# Shaping a minibinder against dihydrofolate reductase

Our target is an archaeal dihydrofolate reductase: MKELVIIVAAAENGVIGQGGKIPWHFKEDFQRFKQMTLGYPCIMGRKTYESLPSSSRPLPGRENIVLTRSPDFNEAGVVIKSSLEDAIRYCKGLAFIIGGQRVYEEGMKFADRIELTRVKGEYEGDTFFPKIDESVWELVSTDDREKFSFMTYVRRKHDAP

We start from this 72-residue minibinder: ESLYDMLKEDYELHRDILDAYKKDPSGYTLTREQKALFEAFTAAKKAKAEGTDSADKIAQAFFIAFGPSDSQ

Predicted structure:
Amino acid sequence: MKELVIIVAAAENGVIGQGGKIPWHFKEDFQRFKQMTLGYPCIMGRKTYESLPSSSRPLPGRENIVLTRSPDFNEAGVVIKSSLEDAIRYCKGLAFIIGGQRVYEEGMKFADRIELTRVKGEYEGDTFFPKIDESVWELVSTDDREKFSFMTYVRRKHDAP
Amino acid sequence: ESLYDMLKEDYELHRDILDAYKKDPSGYTLTREQKALFEAFTAAKKAKAEGTDSADKIAQAFFIAFGPSDSQ
């Protein structure tokens, strides 16, 4: 594994979704997601994969890695792994974590970089991105826009505890 | 604006070939993205005409998969 990147859009209160839907939509964020992920493995939970309609899954031009231990998940054109650690071992280079909440929470332990779209304002939601601990993560870039900011965090090179 | 409106705008950017494909599917070869756009807009337009609440979800899925067109 060369680099593991979390890519996420989250409101100021951490919301990433409400009832399986994303409460905002920005053309620039769709463009960023495609531009960053196209050509690379994308690691996601089963619920995230299944939230995509059949016409949009597997995500085209990206290797889709679905995390599940369920034997009843059979999906053509995807790589199935039983754990995030197994998915990381499988990946040879740059890879992205694209959700959902549980996979983001697990990924915070292993990821090298977070590409965050911070959506301005607070939203009602039932799924959340974990708080970014700035003692572990350093904000290295901000591209501020009217309704959101693109922010890049890198894991500090501090010693492991 | 709505995700359906964004999808319609993308369709309009490619309208000449997509409308030609609609009239004669065997006479034209669409890229994978163009075919997905055609299918997404056709389904979303039908959903809107039938009064179902799925047009924006269809558009969202297209944009997650393919992104919006760059042809500003």

Let's get to know the site. The target offers a helical stretch carrying Lys27, Phe30, Phe33 and Lys34, along with loops running from Gly20 to His25 and from Leu52 to Arg62. The binder lays its third helix against Phe30 and the second loop, while its first helix lies by His25.

Every structure and shift in binding here comes from a computer model judging predicted interfaces, with nothing measured. Each trial alters the best design so far, which we'll call the incumbent.

## F63R

We begin in the binder's third helix, where Phe63 rests against target Phe30. The binder bearing F63R is predicted to engage the target far less tightly than the incumbent does, and it cannot be placed reliably. Presumably a charged side chain is a poor substitute for one aromatic ring against another.

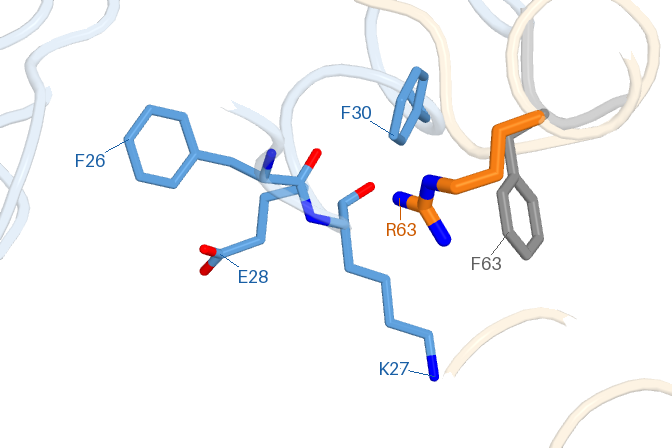
F63R laid onto the earlier design's pose, with the old side chain gray, the new one orange, and target Phe26, Lys27, Glu28 and Phe30 blue. Throughout, dashed lines are the polar contacts of just the one model drawn; the text counts only contacts that most of the models share.

## A65V

On the same helix, Ala65 nestles against target Ser56 and Pro60, and its backbone hydrogen-bonds to Arg62. The A65V variant is modelled as a weaker binder than the incumbent. No dependable arrangement emerges, so we can only infer that branched valine needs more room than this spot offers.

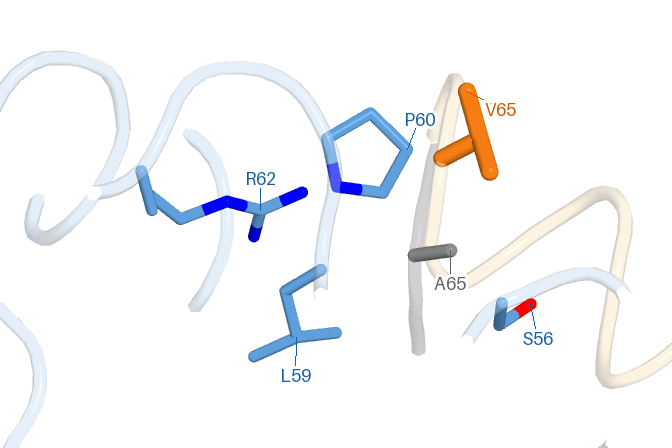
A65V beside target Ser56, Leu59, Pro60 and Arg62.

## L3I

Over in the first helix, Leu3 touches target His25 and Phe30. With L3I in place, predicted binding is stronger than for the incumbent, and we keep the change. Isoleucine holds those contacts and adds a backbone hydrogen bond to His25. Moving the side chain's branch point may settle this end of the helix more favorably.

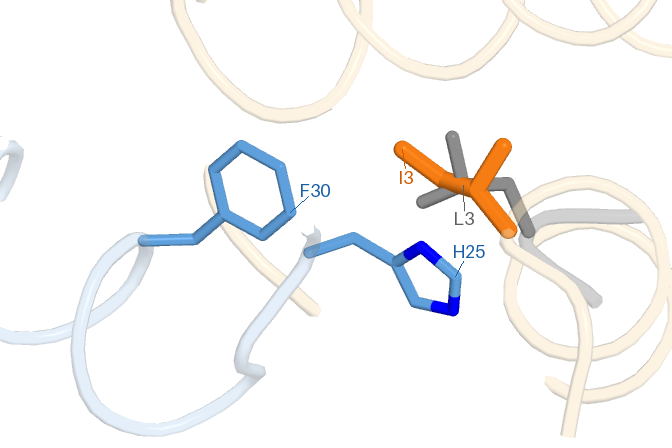
L3I beside target His25 and Phe30.

## M6L

One turn along, Met6 lies against target His25, Lys27 and Phe30. We check M6L in silico, and it looks like a downgrade. Leucine keeps His25 and Lys27 but misses Phe30, and binder Ile64 loses that ring too. Methionine's longer, flexible chain probably reaches where leucine cannot.

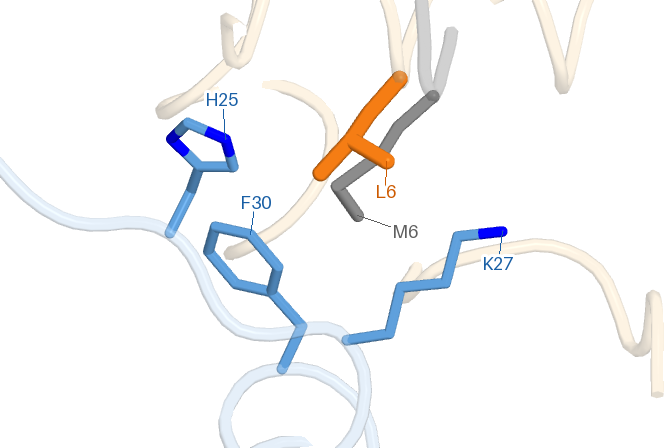
M6L beside target His25, Lys27 and Phe30.

## T52D

Thr52 sits in a binder loop and makes no lasting contact with the target. Upon T52D, the complex is predicted to form more readily, giving us a new incumbent. Aspartate makes no lasting contact either, so the contacts don't explain the gain. An effect on loop shape or overall charge is possible.

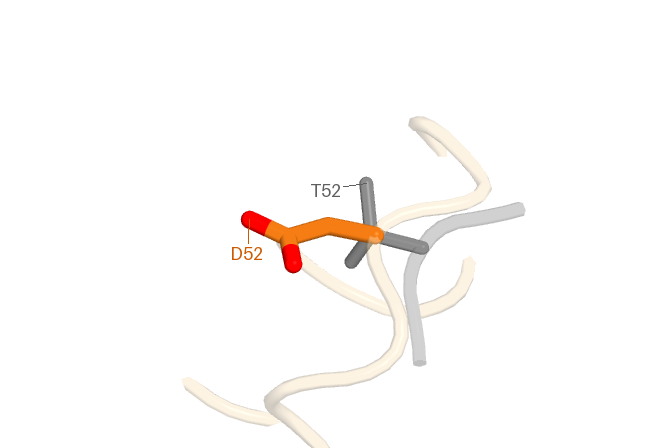
T52D, with no target residue close enough to draw.

## M6L+F41Y

Now we change Met6, with its hold on target His25, Lys27 and Phe30, together with Phe41, a second-helix residue without a regular target partner. The binder bearing M6L+F41Y is expected to engage the target less tightly than the incumbent does. Leu6 touches only His25, Tyr41 finds no partner, and binder Asp56 loses its salt bridge to target Lys21. This echoes M6L alone, though the trial cannot separate the changes.

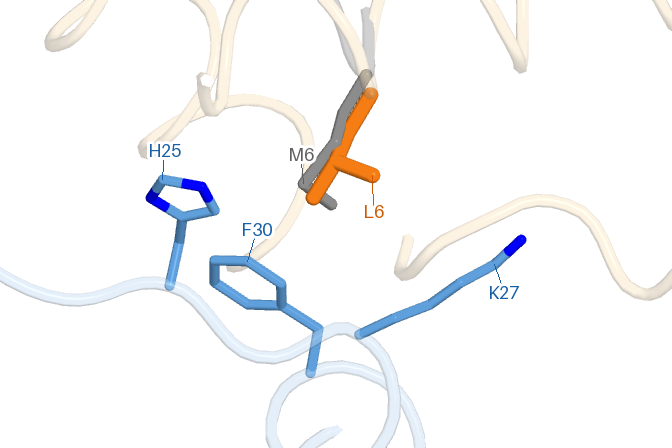
M6L, from the paired change, beside target His25, Lys27 and Phe30.

## E1P+A61G

The backbone of binder Glu1 hydrogen-bonds to target His25, while Ala61, in the third helix, touches target Leu52 and Pro53. The E1P+A61G variant is computed to be a stronger binder than the incumbent, so both changes go forward.

Pro1 keeps the backbone bond, and Gly61 only grazes the target. Around it, binder Ile58 now meets Pro53, Ile64 meets Leu52, and the Phe62 backbone bonds to Ser56. The helix may have settled differently against the loop, but neither change can take the credit alone.

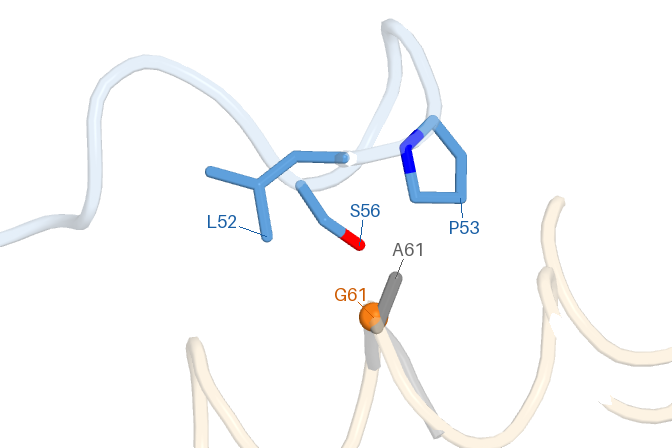
A61G beside target Leu52, Pro53 and Ser56.

## F41Y

Here binder Phe41, still outside the interface, is changed by itself. With F41Y in place, modelled binding is about the same as for the incumbent, which stays. The added hydroxyl finds no steady partner, suggesting that M6L was the liability in the earlier pair.

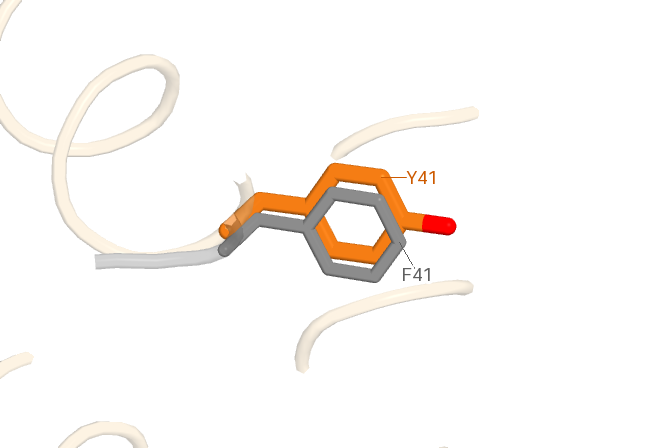
F41Y, with no target residue near enough to show.

## M6Y+E9K

Both positions are on the first helix: Met6 touches target His25, Lys27 and Phe30, and Glu9 forms a salt bridge with Lys27. Checked in silico, M6Y+E9K looks like a step down. Tyrosine misses Phe30, and Lys9 gives up the bridge, as we'd expect when like charges meet. Either loss could matter.

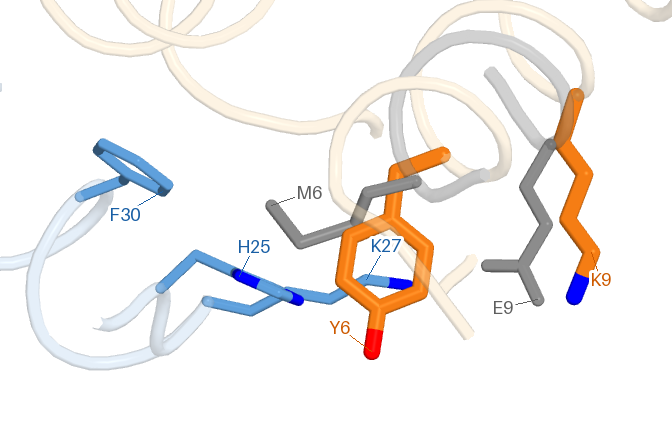
M6Y+E9K beside target His25, Lys27 and Phe30.

## M6Q+Q60V

Met6, with those same contacts, now changes alongside third-helix Gln60, which leans on target Ile22 and hydrogen-bonds to its backbone. Upon M6Q+Q60V, the complex is predicted to form far less readily.

Gln6 merely brushes His25, and Val60 trades Ile22 for Phe30. Binder Asp53 gains a salt bridge to target Lys21, but binder Pro1, Glu9 and Lys57 lose their polar links to the target. Giving up a greasy side chain at 6 and a hydrogen-bonding one at 60 may both be costly.

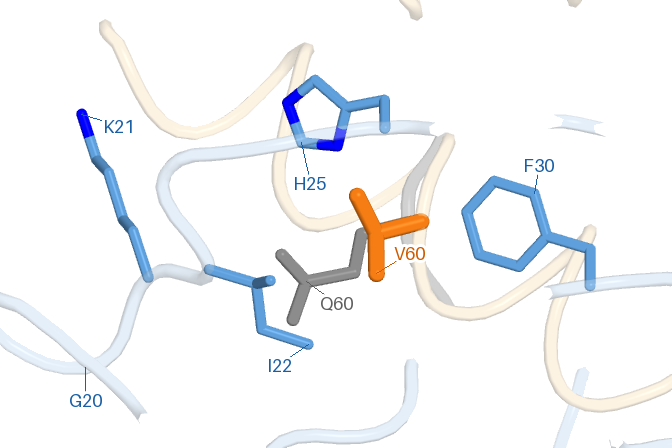
Q60V beside target Gly20, Lys21, Ile22, His25 and Phe30.

## G61R

Binder Gly61 just skims target Leu52, Pro53 and Ser56. The binder bearing G61R is modelled as engaging the target far less tightly than the incumbent does. Arginine reaches Ser51 and Pro53 and bonds to the Ser51 backbone, but the recently gained contacts of binder Ile58, Phe62 and Ile64 disappear. Its bulk probably props the helix away from the loop.

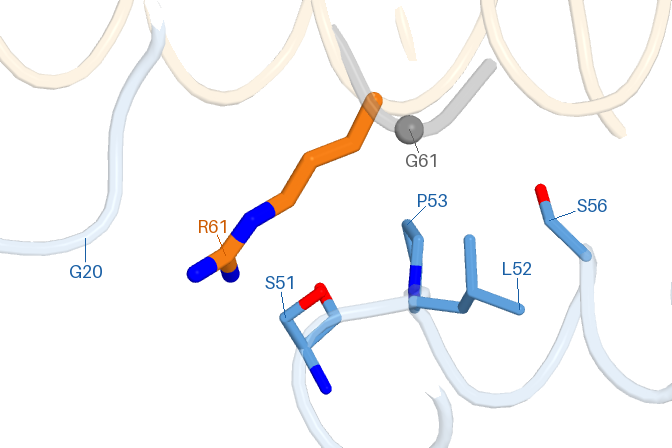
G61R beside target Gly20, Ser51, Leu52, Pro53 and Ser56.

## G61N

What about asparagine in place of that lightly touching glycine? The G61N variant is predicted to be a much weaker binder than the incumbent. It also bonds to the target's Ser51 backbone and touches Pro53. However, binder Glu9 loses target Lys27, and binder Lys57 loses target Gly19 and Gly20. Fitting a polar group here seems to disturb contacts elsewhere.

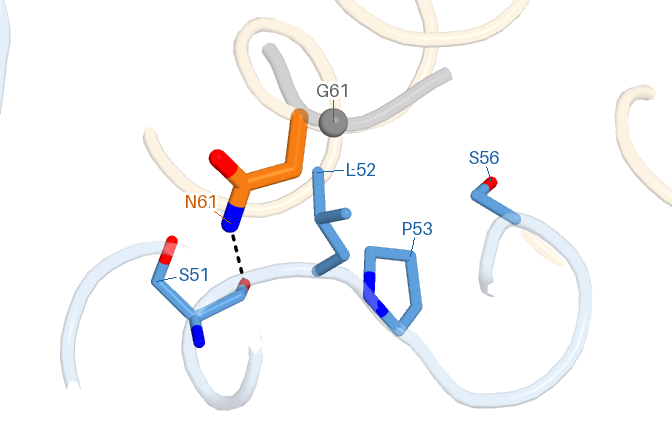
G61N beside target Ser51, Leu52, Pro53 and Ser56.

## P1E+L7V+G61A

This trial reverts Pro1, whose backbone bonds to target His25, and Gly61, which skims the Pro53 loop. It also shortens Leu7, a first-helix residue with no persistent target contact. With P1E+L7V+G61A in place, computed binding is stronger than for the incumbent, and we carry all three forward.

Glu1 keeps the His25 bond, Ala61 rests on Pro53, and Val7 stays out of the interface. The second helix gains contacts: Arg32 bonds to the backbone of target Arg57, while Ala36 and Glu39 engage Ser55. Meanwhile binder Ile3 loses Phe30, and Lys57 and Phe62 lose hydrogen bonds.

Notice that only L7V separates this design from the incumbent we had after T52D. That points to a benefit from valine, perhaps through how the binder's helices fit together.

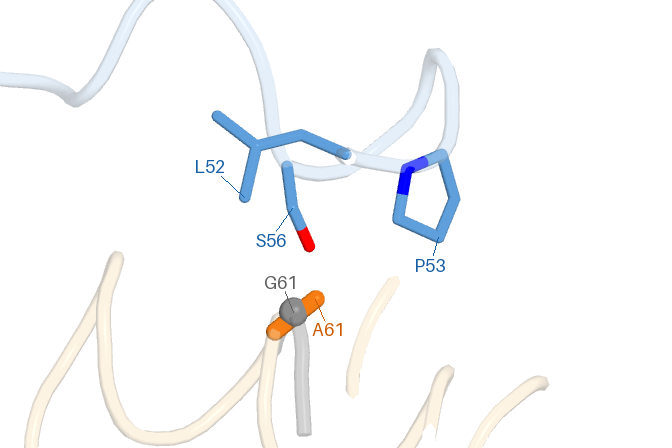
G61A beside target Leu52, Pro53 and Ser56.

## A65T

We return to binder Ala65, tucked against target Ser56 and Pro60 with its backbone bonded to Arg62. In silico, A65T looks like a large downgrade. Threonine keeps those contacts, touches Leu59 and bonds to the Ser56 backbone. Yet binder Gln60 loses Phe30, and Ile64 loses its backbone bond to Arg62. The extra bulk may displace the helix, costing more than the local contacts return.

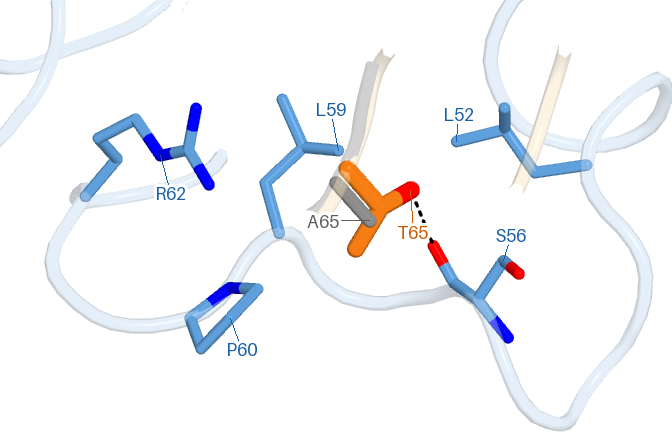
A65T beside target Leu52, Ser56, Leu59, Pro60 and Arg62.

## S2N+A65Q+Q72K

Near the binder's ends, Ser2 grazes target His25 and Gln72 has no stable partner, while Ala65 occupies its niche by Ser56 and Pro60. Upon S2N+A65Q+Q72K, the complex is expected to form far less readily. There is no trustworthy bound structure to inspect. Crowding at 65 would fit the earlier trials, but the other changes may contribute.

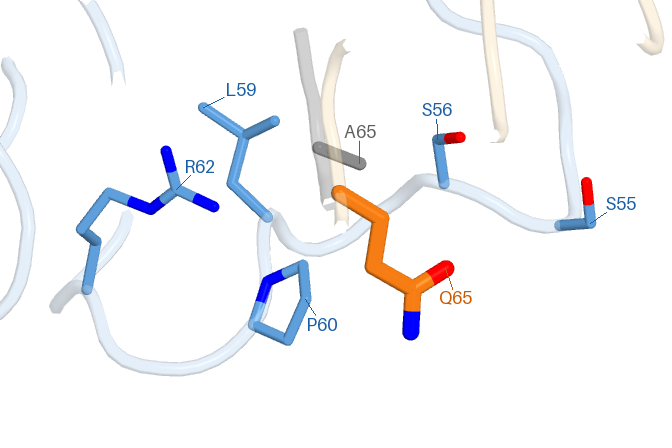
A65Q beside target Ser55, Ser56, Leu59, Pro60 and Arg62.

## A61F

Binder Ala61 sets its methyl group against target Pro53. The binder bearing A61F is predicted to engage the target less tightly than the incumbent does. The ring touches both Leu52 and Pro53, while target Phe30 regains binder Ile3 but loses Gln60. Again, a larger residue at 61 appears to shift the wider fit.

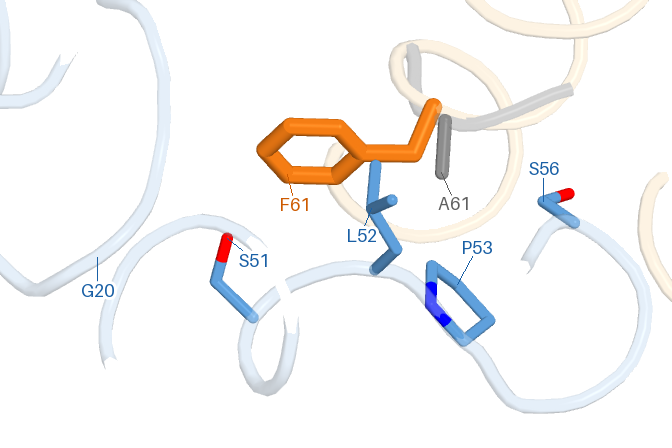
A61F beside target Gly20, Ser51, Leu52, Pro53 and Ser56.

## S2E

Ser2, just ahead of the first helix, makes only glancing contact with target His25. The S2E variant is computed to be a weaker binder than the incumbent. Glutamate likewise only brushes His25. Binder Ile3 regains Phe30, but Glu39, Asp53 and Ile58 lose target Ser55, Lys21 and Pro53, respectively. The local contacts don't explain these distant losses.

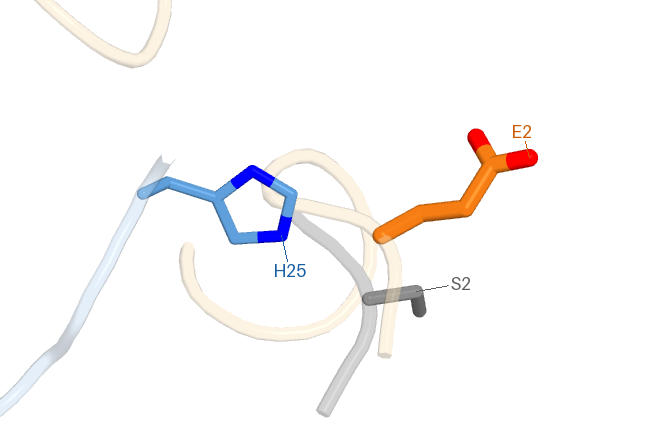
S2E beside target His25.

## E9D+A65N

Binder Glu9 pairs with target Lys27, and Ala65 meets Ser56, Pro60 and Arg62. With E9D+A65N in place, predicted binding is far weaker than for the incumbent. The variant finds no convincing placement. Aspartate might fall short of the lysine, and asparagine might crowd the loop, but we can't apportion the loss.

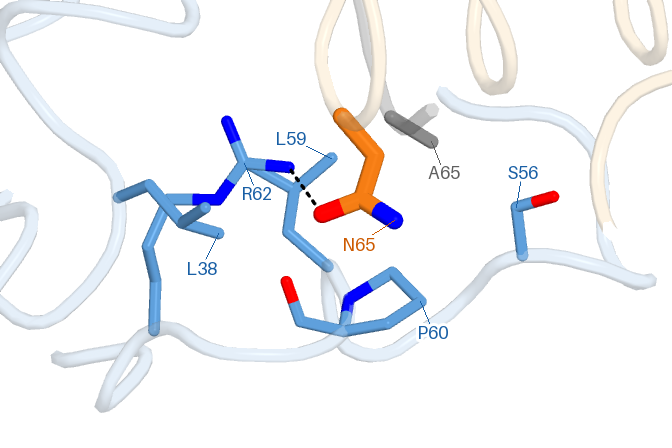
A65N beside target Leu38, Ser56, Leu59, Pro60 and Arg62.

## L3I+L7V+T52D and what the target wants

Our best design carries L3I+L7V+T52D. Its interface is modelled with confidence, and it is predicted to bind far better than the starting design.

Here is its sequence: ESIYDMVKEDYELHRDILDAYKKDPSGYTLTREQKALFEAFTAAKKAKAEGDDSADKIAQAFFIAFGPSDSQ

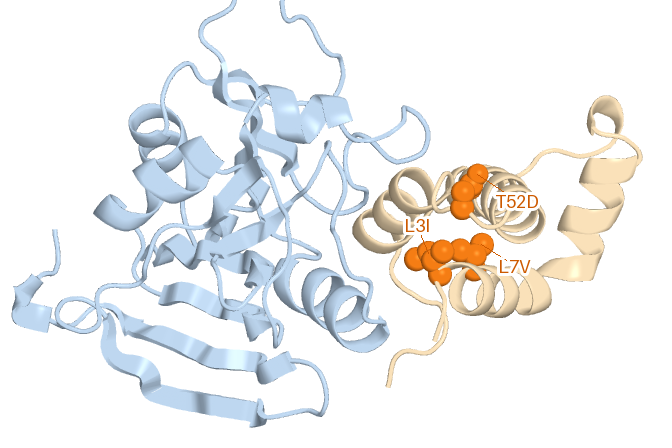
The whole final complex, with the target pale blue, the binder pale orange, and the side chains of L3I+L7V+T52D as orange spheres.

So what do the predictions favor? At the center, they favor hydrophobic cover for target Phe30, supplied by binder Met6, Phe63, Ile64 and Pro68. Flexible methionine suits position 6, where every replacement loses that ring, and phenylalanine suits 63 far better than arginine.

Around that center, they favor matched polar partners: binder Glu9 for target Lys27, Asp53 and Asp56 for Lys21, Gln60 for the Ile22 backbone, and Arg32 and Glu39 for the Ser55 loop. These rest on the modelled contacts, since none is changed alone. The predictions also prefer isoleucine at 3, beside His25, and valine at 7 and aspartate at 52, which seem to act indirectly.

Where the third helix meets the target's Pro53 and Pro60, they favor small side chains: alanine or glycine at binder position 61, and alanine at 65. Above all, they argue against adding bulk at these positions, even when the larger residue makes a new hydrogen bond of its own.